Interviewer: The target is a bacterial YubB ferredoxin-like domain-containing protein.

Target sequence: MGYRSEVGFACDPIVKEIIKTVSEWNKDLRQLINDGDDLTHDKEQGRWRWDWVKWYEGYPEIDTMERIMQFVENAEMQGLSYDSFGFIRIGEDYGDIEQKGAPFEFDLYVNRSVEI

Starting nanobody, numbered sequentially: QVQLQESGGGLVQAGGSLRLSCAASGSTFSEYIAGWYRQAPGKEREFVAGISDEGSTLYADSVKGRFTISRDNAKNTVYLQMNSLKPEDTAVYYCAVESPRDVLLFLYSGKGYAYWGQGTQVTVSS

Co-folded model of the target and the binder:
């Protein structure tokens, strides 16, 4: 029940440390991170995937993650920039695709197929 | 609204110890994150130590191993035990609390809605 999304997120080491620190201090974000698949293959980058998640405005864990992305996009700390992370959300509707940061720079992109 | 009052500052010789206290009033303290900041003359206010509503702690590198933050939710109080004090620890120390929802700004920018005390002077003589 409820509209679900597939979400991918990847980031530089500085953003990874922010997320880890915030999740130690904010139980809502911690739950989101723990529910995700940690796909970190590069020991310095962060990589997470959520295959079936209610990515809703107003949910505390989602709002917290969205605040982190905005903090990074706005370069509110030295060493951050728009391209310090990549984010893609694909909703249940085929045209519902949301992207933030620079996902392509992290090899994060939409992959689709055609069935005939 | 939360009101905060720091105490326990004073003059101490290098190598000495002080214990700062911060008493909170007006709300449920146990739901807030809490921390200590300091400001030396001519410098910007800097993070010293923080403690989450669940007891997780974080320290600035300059004080790690010498300072210990703790909290007593029954007394609505947060503490900073300062050991092995150095002249460079001389500053006005401020207590602050914030909602866990705003931890990003509390820890990394010192901005956001935080309640601050009036400060207590710590002076470390050589």
């Amino acid at each position: 029940m409820g509209y679900r999304s597939e979400v991918g997120f990847a980031c530089d080491p500085i953003v990874k440390e922010i997320i880890k620190t915030v999740s130690e201090w904010n139980k809502d974000l911690r739950q989101l991170i723990n529910d995700g698949d940690d796909l970190t293959h590069d020991k310095e980058q962060g990589r997470w995937r959520w295959d079936w998640v209610k990515w809703y405005e107003g949910y505390p864990e989602i709002d917290t993650m969205e605040r982190i992305m905005q903090f990074v996009e706005n370069a509110e700390m030295q060493g951050l920039s728009y391209d310090s992370f990549g984010f893609i959300r694909i909703g249940e509707d085929y045209g519902d695709i949301e992207q933030k940061g620079a996902p392509f720079e992290f090899d994060l992109y939409v992959n689709r197929s055609v069935e005939i | 609204q939360v009101q905060l009052q720091e105490s326990g500052g004073g003059l101490v010789q290098a190598g000495g110890s002080l214990r700062l206290s911060c008493a909170a009033s007006g709300s449920t303290f146990s739901e807030y994150i809490a921390g200590w900041y300091r400001q030396a003359p001519g410098k910007e206010r800097e993070f010293v130590a923080g403690i989450s509503d669940e007891g997780s702690t974080l320290y600035a590198d300059s004080v790690k191993g010498r300072f210990t933050i703790s909290r007593d939710n029954a007394k609505n109080t947060v503490y900073l035990q300062m050991n092995s004090l150095k002249p460079e620890d001389t500053a006005v120390y401020y207590c602050a609390v914030e909602s866990p929802r705003d931890v990003l700004l509390f820890l990394y920018s010192g901005k956001g809605y935080a309640y601050w005390g009036q400060g207590t002077q710590v002076t470390v003589s050589s």

Designer: All structures and binding changes here are computed, reflecting how a model judges each variant's interface, and none is measured.

Interviewer: The first trial makes four binder mutations: S to D at position 52, E to G at 54, L to A at 58 and V to I at 103. In CDR2, S52 and L58 rest against target W25, and E54 forms a salt bridge with target R30. In CDR3, V103 touches target V22 and W25. Is this set something I'd regret ordering?

Designer: Probably; predicted binding gets much worse, and the model cannot place the binder reliably. Removing a salt bridge while disturbing three neighbours of W25 could explain it, but no single mutation can be blamed.

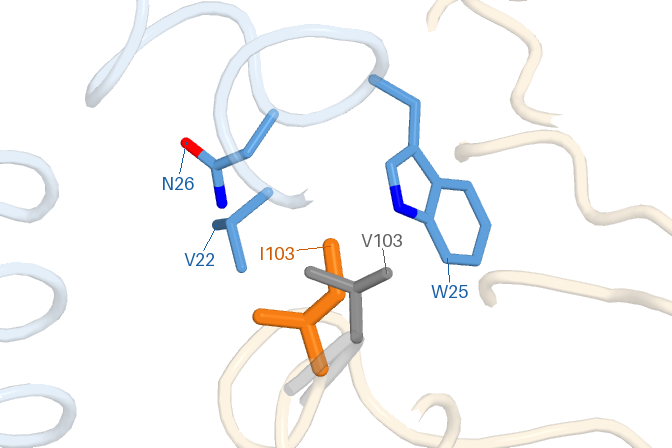
V to I at binder position 103 near target V22, W25 and N26, with the old side chain gray, the new one orange and target residues blue. Dashes in these pictures mark polar contacts in a single prediction; the text goes by what most predictions agree on, which may be fewer bonds.

Interviewer: Binder L107, in CDR3, also lies against target W25. Would L to F at position 107 make a stronger or a weaker candidate?

Designer: Weaker, the prediction says, with no dependable pose. Phenylalanine is still hydrophobic, so I suspect its larger, rigid ring fits poorly where leucine sits.

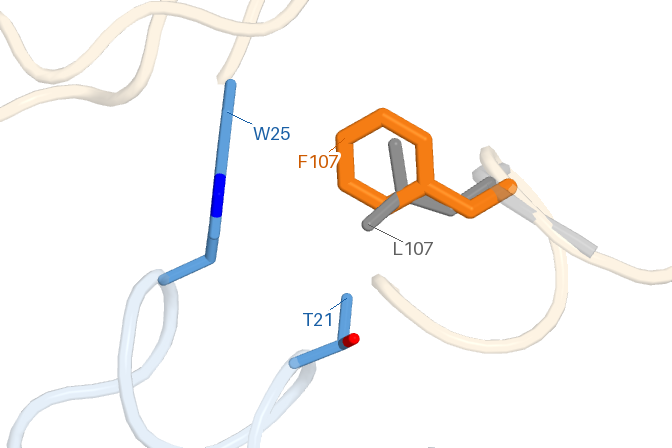
L to F at binder position 107, with target T21 and W25.

Interviewer: Binder L104, in the same loop, contacts I68 and F71 on a target helix. If L to F at position 104 were made, would binding suffer?

Designer: Yes, it is predicted to suffer. The ring keeps both contacts and adds target R67. That arginine gains a salt bridge with binder D102 but loses its backbone hydrogen bond with binder R101. The extra bulk may shift the loop into a poorer fit.

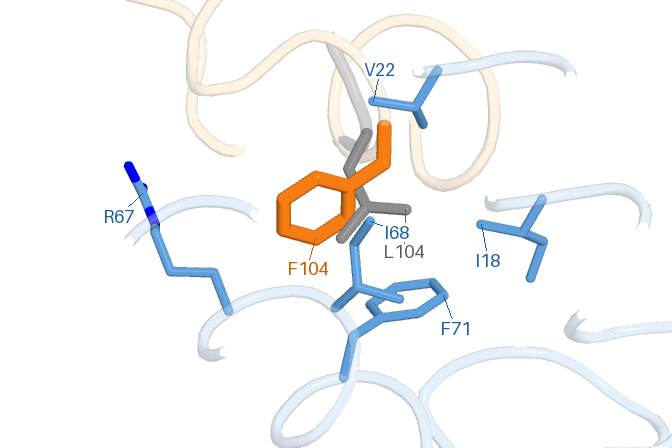
L to F at binder position 104, with target I18, V22, R67, I68 and F71.

Interviewer: Binder D53, in CDR2, only grazes target W25. Would I regret ordering D to N at position 53?

Designer: No, it improves predicted binding and replaces the starting design as the baseline. N53 still just grazes W25, so contacts don't explain the gain. Shedding a negative charge may help against this acidic target.

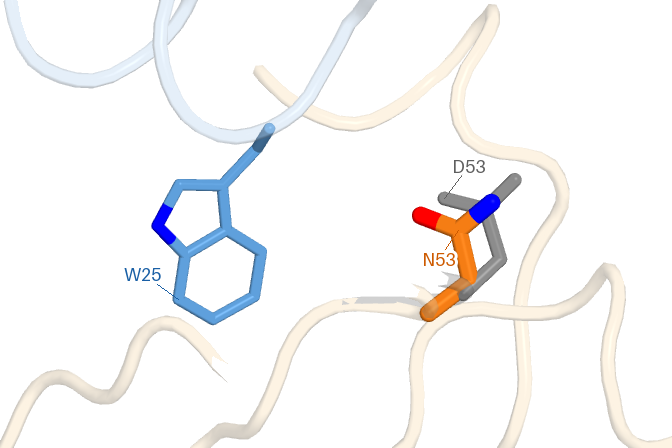
D to N at binder position 53, with target W25.

Interviewer: Binder R101, in CDR3, leans on target R67 and makes a backbone hydrogen bond with it, although both are positive. Is R to G at position 101 a stronger or a weaker candidate?

Designer: Weaker, it seems from the model. The hydrogen bond survives and the charge repulsion goes, but so does the side-chain packing. Glycine may also leave the loop too flexible.

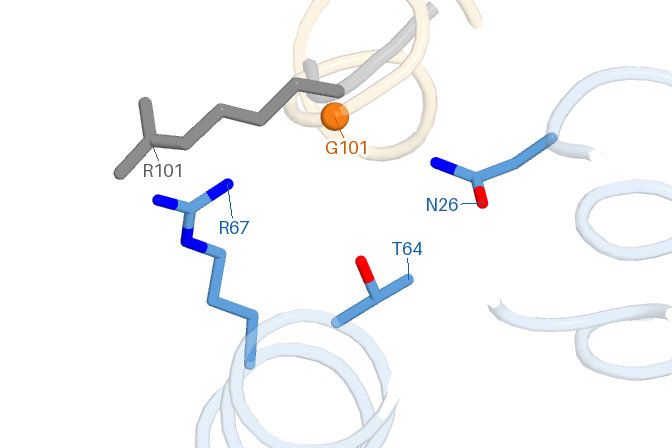
R to G at binder position 101, with target N26, T64 and R67.

Interviewer: Binder F106, also in CDR3, has no consistent contact with the target. Would binding suffer with F to W at position 106?

Designer: Yes, the predicted loss is large, and no reliable pose emerges. Target contacts offer no explanation. Perhaps F106 supports the loop's own shape in a space too small for tryptophan.

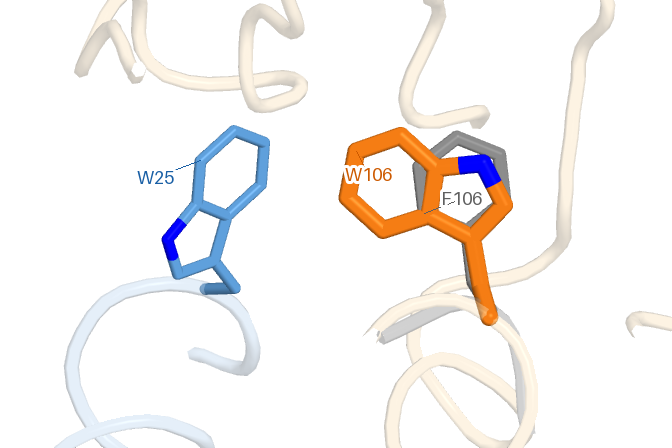
F to W at binder position 106, with target W25.

Interviewer: Back to binder L107, against target W25. Is L to Q at position 107 something I'd regret ordering?

Designer: Probably; computed binding gets much worse, again without a trustworthy pose. A polar amide is likely a poor substitute for leucine against the tryptophan ring. Together with the phenylalanine result, this suggests that both shape and hydrophobicity matter here.

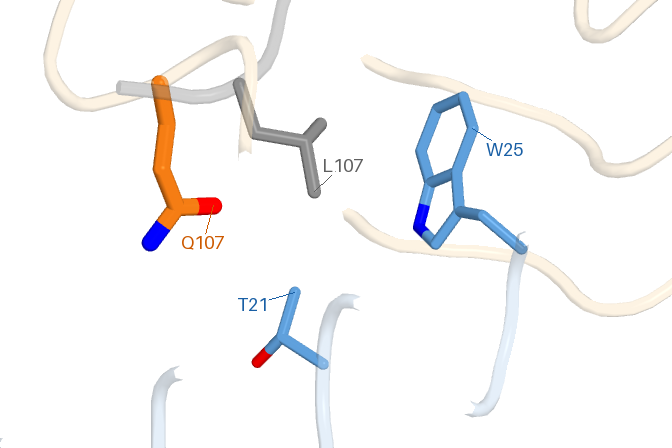
L to Q at binder position 107, with target T21 and W25.

Interviewer: In the baseline, binder S56 of CDR2 sits against target W25. Would S to I at position 56 give a stronger or a weaker candidate?

Designer: A weaker one, by prediction. I56 only brushes target E24 and W25, although binder L58 picks up contact with W25 and binder D102 pairs with target R67. The branched side chain may be unable to tuck in as serine does.

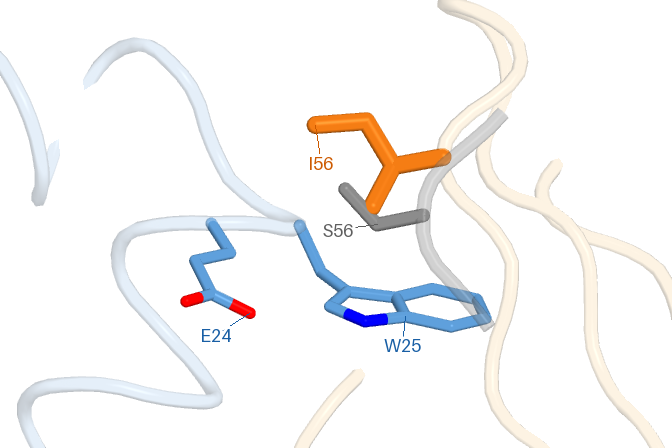
S to I at binder position 56, with target E24 and W25.

Interviewer: This trial combines I to W at position 51, S to M at 56, R to Y at 101 and F to M at 106. Binder I51 skims target W25, S56 rests on it, R101 meets target R67, and F106 has no steady partner. Would binding suffer?

Designer: Yes, severely in the prediction, and the binder's placement becomes uncertain. Bulkier CDR2 residues might crowd W25, or CDR3 might lose its shape; this trial cannot separate the two.

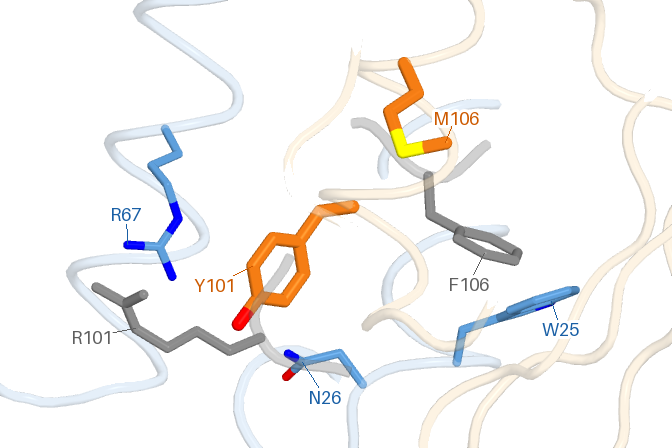
R to Y at binder position 101 and F to M at 106, laid onto the earlier design's pose, with target W25, N26 and R67.

Interviewer: Binder Y113, late in CDR3, makes no lasting target contact. Would I regret ordering Y to A at position 113?

Designer: No, modelled binding improves, and this joins N53 in the baseline. A113 makes no steady contact either, but binder L58 now settles against target W25. The effect looks indirect, perhaps because removing the ring lets the loops sit better.

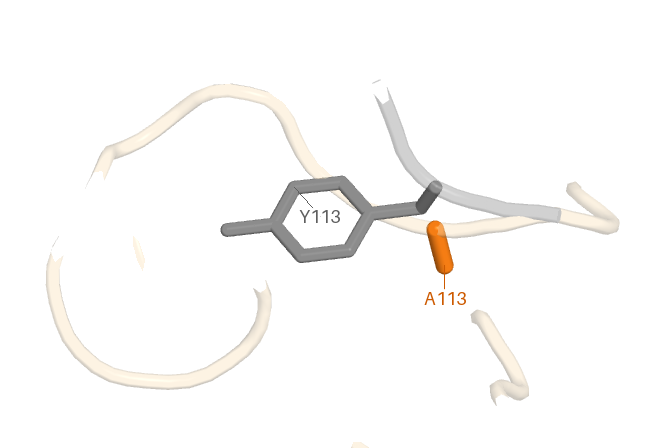
Y to A at binder position 113, with no target residue close enough to draw.

Interviewer: Binder R101 still has its backbone hydrogen bond with target R67, and their like charges remain close. Is R to E at position 101 stronger or weaker?

Designer: Neither; it seems equivalent in the model, so the baseline stays. E101 keeps the hydrogen bond and ends the repulsion, but forms no salt bridge. Since either charge is tolerated while glycine does worse, having a side chain may matter more than its charge.

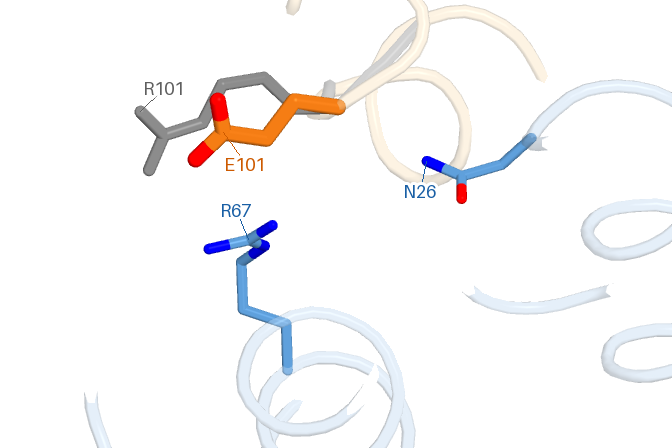
R to E at binder position 101, with target N26 and R67.

Interviewer: Binder P100, in CDR3, makes a backbone hydrogen bond with target N26. If P to V at position 100 were made, would binding suffer?

Designer: No, it is expected to hold steady, and the baseline keeps proline. Valine makes the same bond, which presumably doesn't depend on the proline ring.

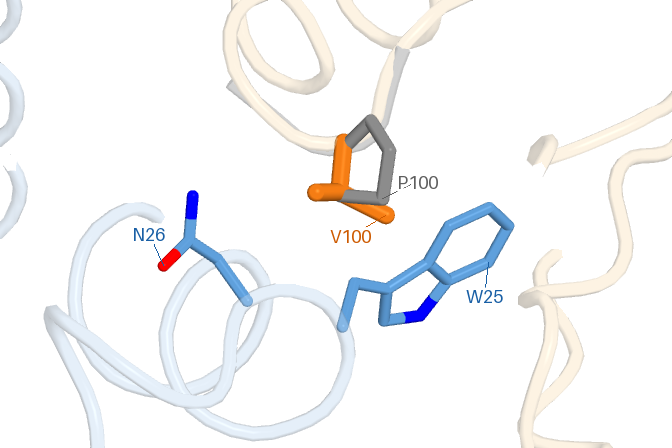
P to V at binder position 100, with target W25 and N26.

Interviewer: Now take I to V at position 51, S to N at 56, L to M at 107 and Y to W at 108. Binder I51 grazes target W25, while S56 and L107 press against it. Binder Y108, in CDR3, covers target I18, F71 and M77 and hydrogen bonds to T21. Would I regret ordering these?

Designer: Probably; predicted binding falls sharply. V51 still grazes W25, N56 hydrogen bonds to the backbone of target E24, and M107 touches T21 and W25. Binder R101 trades its backbone bond for packing on target P60 and R67 and a salt bridge with target D63. W108, however, keeps only M77. Losing the tyrosine's other contacts is a plausible cause, though it isn't isolated.

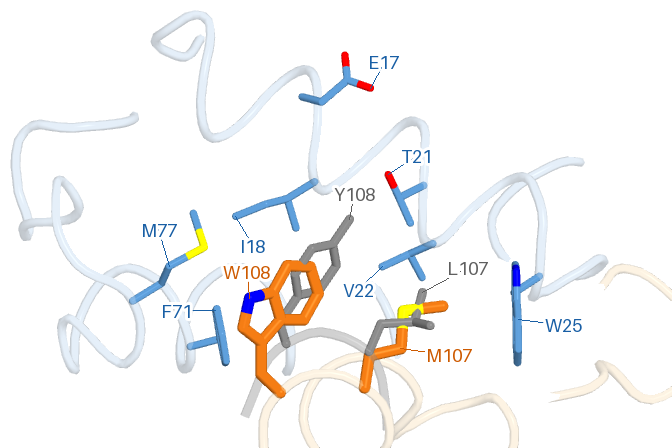
Y to W at binder position 108 and L to M at 107, with target E17, I18, T21, V22, W25, F71 and M77.

Interviewer: Within CDR3, consider E to A at position 98, R to E at 101, D to N at 102 and G to N at 110. Only binder R101 has a steady target contact, its backbone bond with R67. Stronger or weaker?

Designer: Stronger, it seems from the prediction, and all four enter the baseline. E101 only brushes target N26 and R67, and the other three still lack steady contacts, so no new bond at these positions explains it. The mutation at 101 made no difference alone, which points to the others or the combination, perhaps through loop shape.

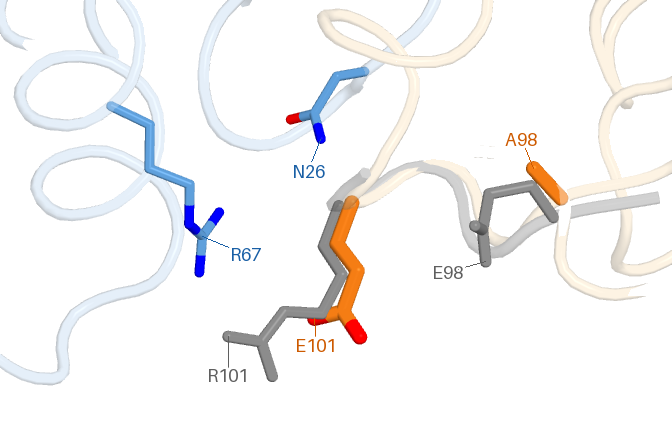
R to E at binder position 101 and E to A at 98, with target N26 and R67.

Interviewer: What about G to D at position 50, S to G at 52, L to F at 104 and L to Y at 105? Binder G50 skims target W25 and S52 rests on it. Binder L104 now contacts target V22, R67, I68 and F71, and its neighbour L105 touches F71. Would binding suffer?

Designer: Yes, it is predicted to suffer greatly, with no convincing pose. F104 was already unfavorable alone, and a new charge near W25 could add to the damage, but each mutation's share is unknown.

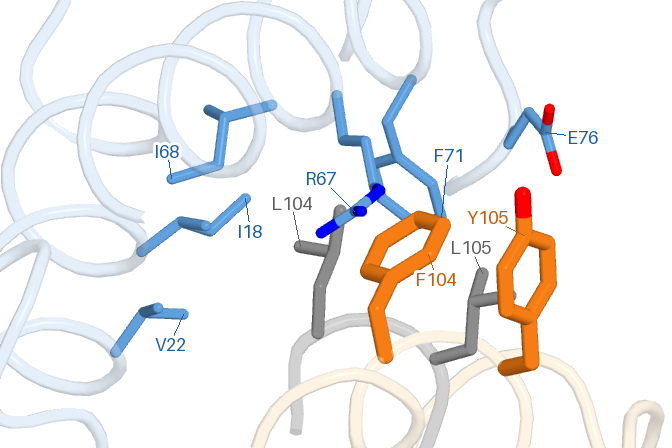
L to F at binder position 104 and L to Y at 105, laid onto the earlier design's pose, with target I18, V22, R67, I68, F71 and E76.

Interviewer: Binder L105 lies against target F71. Is L to V at position 105 something I'd regret ordering?

Designer: Probably; computed binding gets worse. V105 has no steady target contact, most likely because valine is too short to reach the ring.

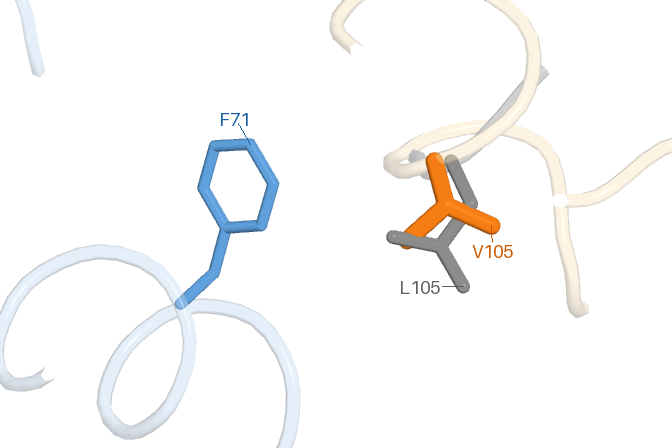
L to V at binder position 105, with target F71.

Interviewer: Binder V103 nestles against target V22 and W25. Would V to D at position 103 be stronger or weaker?

Designer: Weaker, according to the model. D103 forms a salt bridge with target R67 instead of that packing. Binder L58 gains target T21 and E24, and binder L105 gains target E76, but the links from binder E54 to target R30 and from binder P100 to target N26 disappear. The charge seems to pull the loop off its hydrophobic seat and shift the interface.

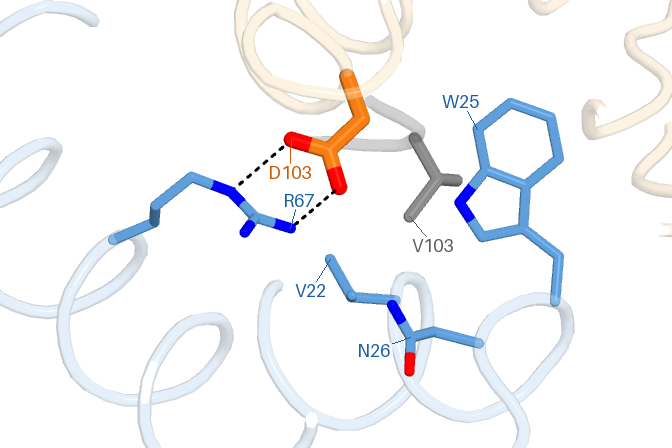
V to D at binder position 103, with target V22, W25, N26 and R67.

Interviewer: Which design comes out best overall?

Designer: The baseline carrying N53, A98, E101, N102, N110 and A113. It is predicted to bind far better than the start, with a confidently modelled interface.

Its sequence is: QVQLQESGGGLVQAGGSLRLSCAASGSTFSEYIAGWYRQAPGKEREFVAGISNEGSTLYADSVKGRFTISRDNAKNTVYLQMNSLKPEDTAVYYCAVASPENVLLFLYSNKGAAYWGQGTQVTVSS

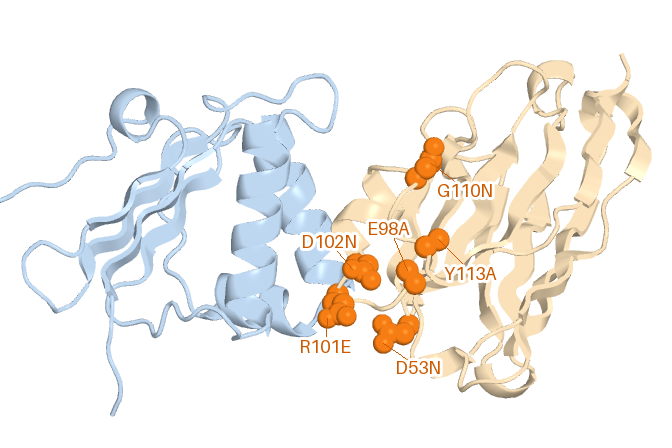
The whole final complex, with the target pale blue, the binder pale orange and side chains that differ from the start as orange spheres.

Interviewer: What does this target want from a binder?

Designer: The predictions favor enclosing target W25 with binder I33, S52, S56, L58, V103 and L107, keeping a small residue at 56, a hydrophobic one at 103 and leucine at 107. Around target F71, they favor leucines at binder 104 and 105, plus Y108, which also covers target I18 and M77. The best design adds salt bridges from binder E54 to target R30 and from binder K111 to target E76, and a backbone bond from binder position 100 to target N26.

They disfavor larger rings at binder 104, 106 and 107, polar residues at 103 or 107, a shorter side chain at 105 and glycine at 101. A new salt bridge with target R67 does not appear to repay a disturbed fit. The predicted gains come from changing residues at the edge of the interface or away from it, while leaving the hydrophobic core intact.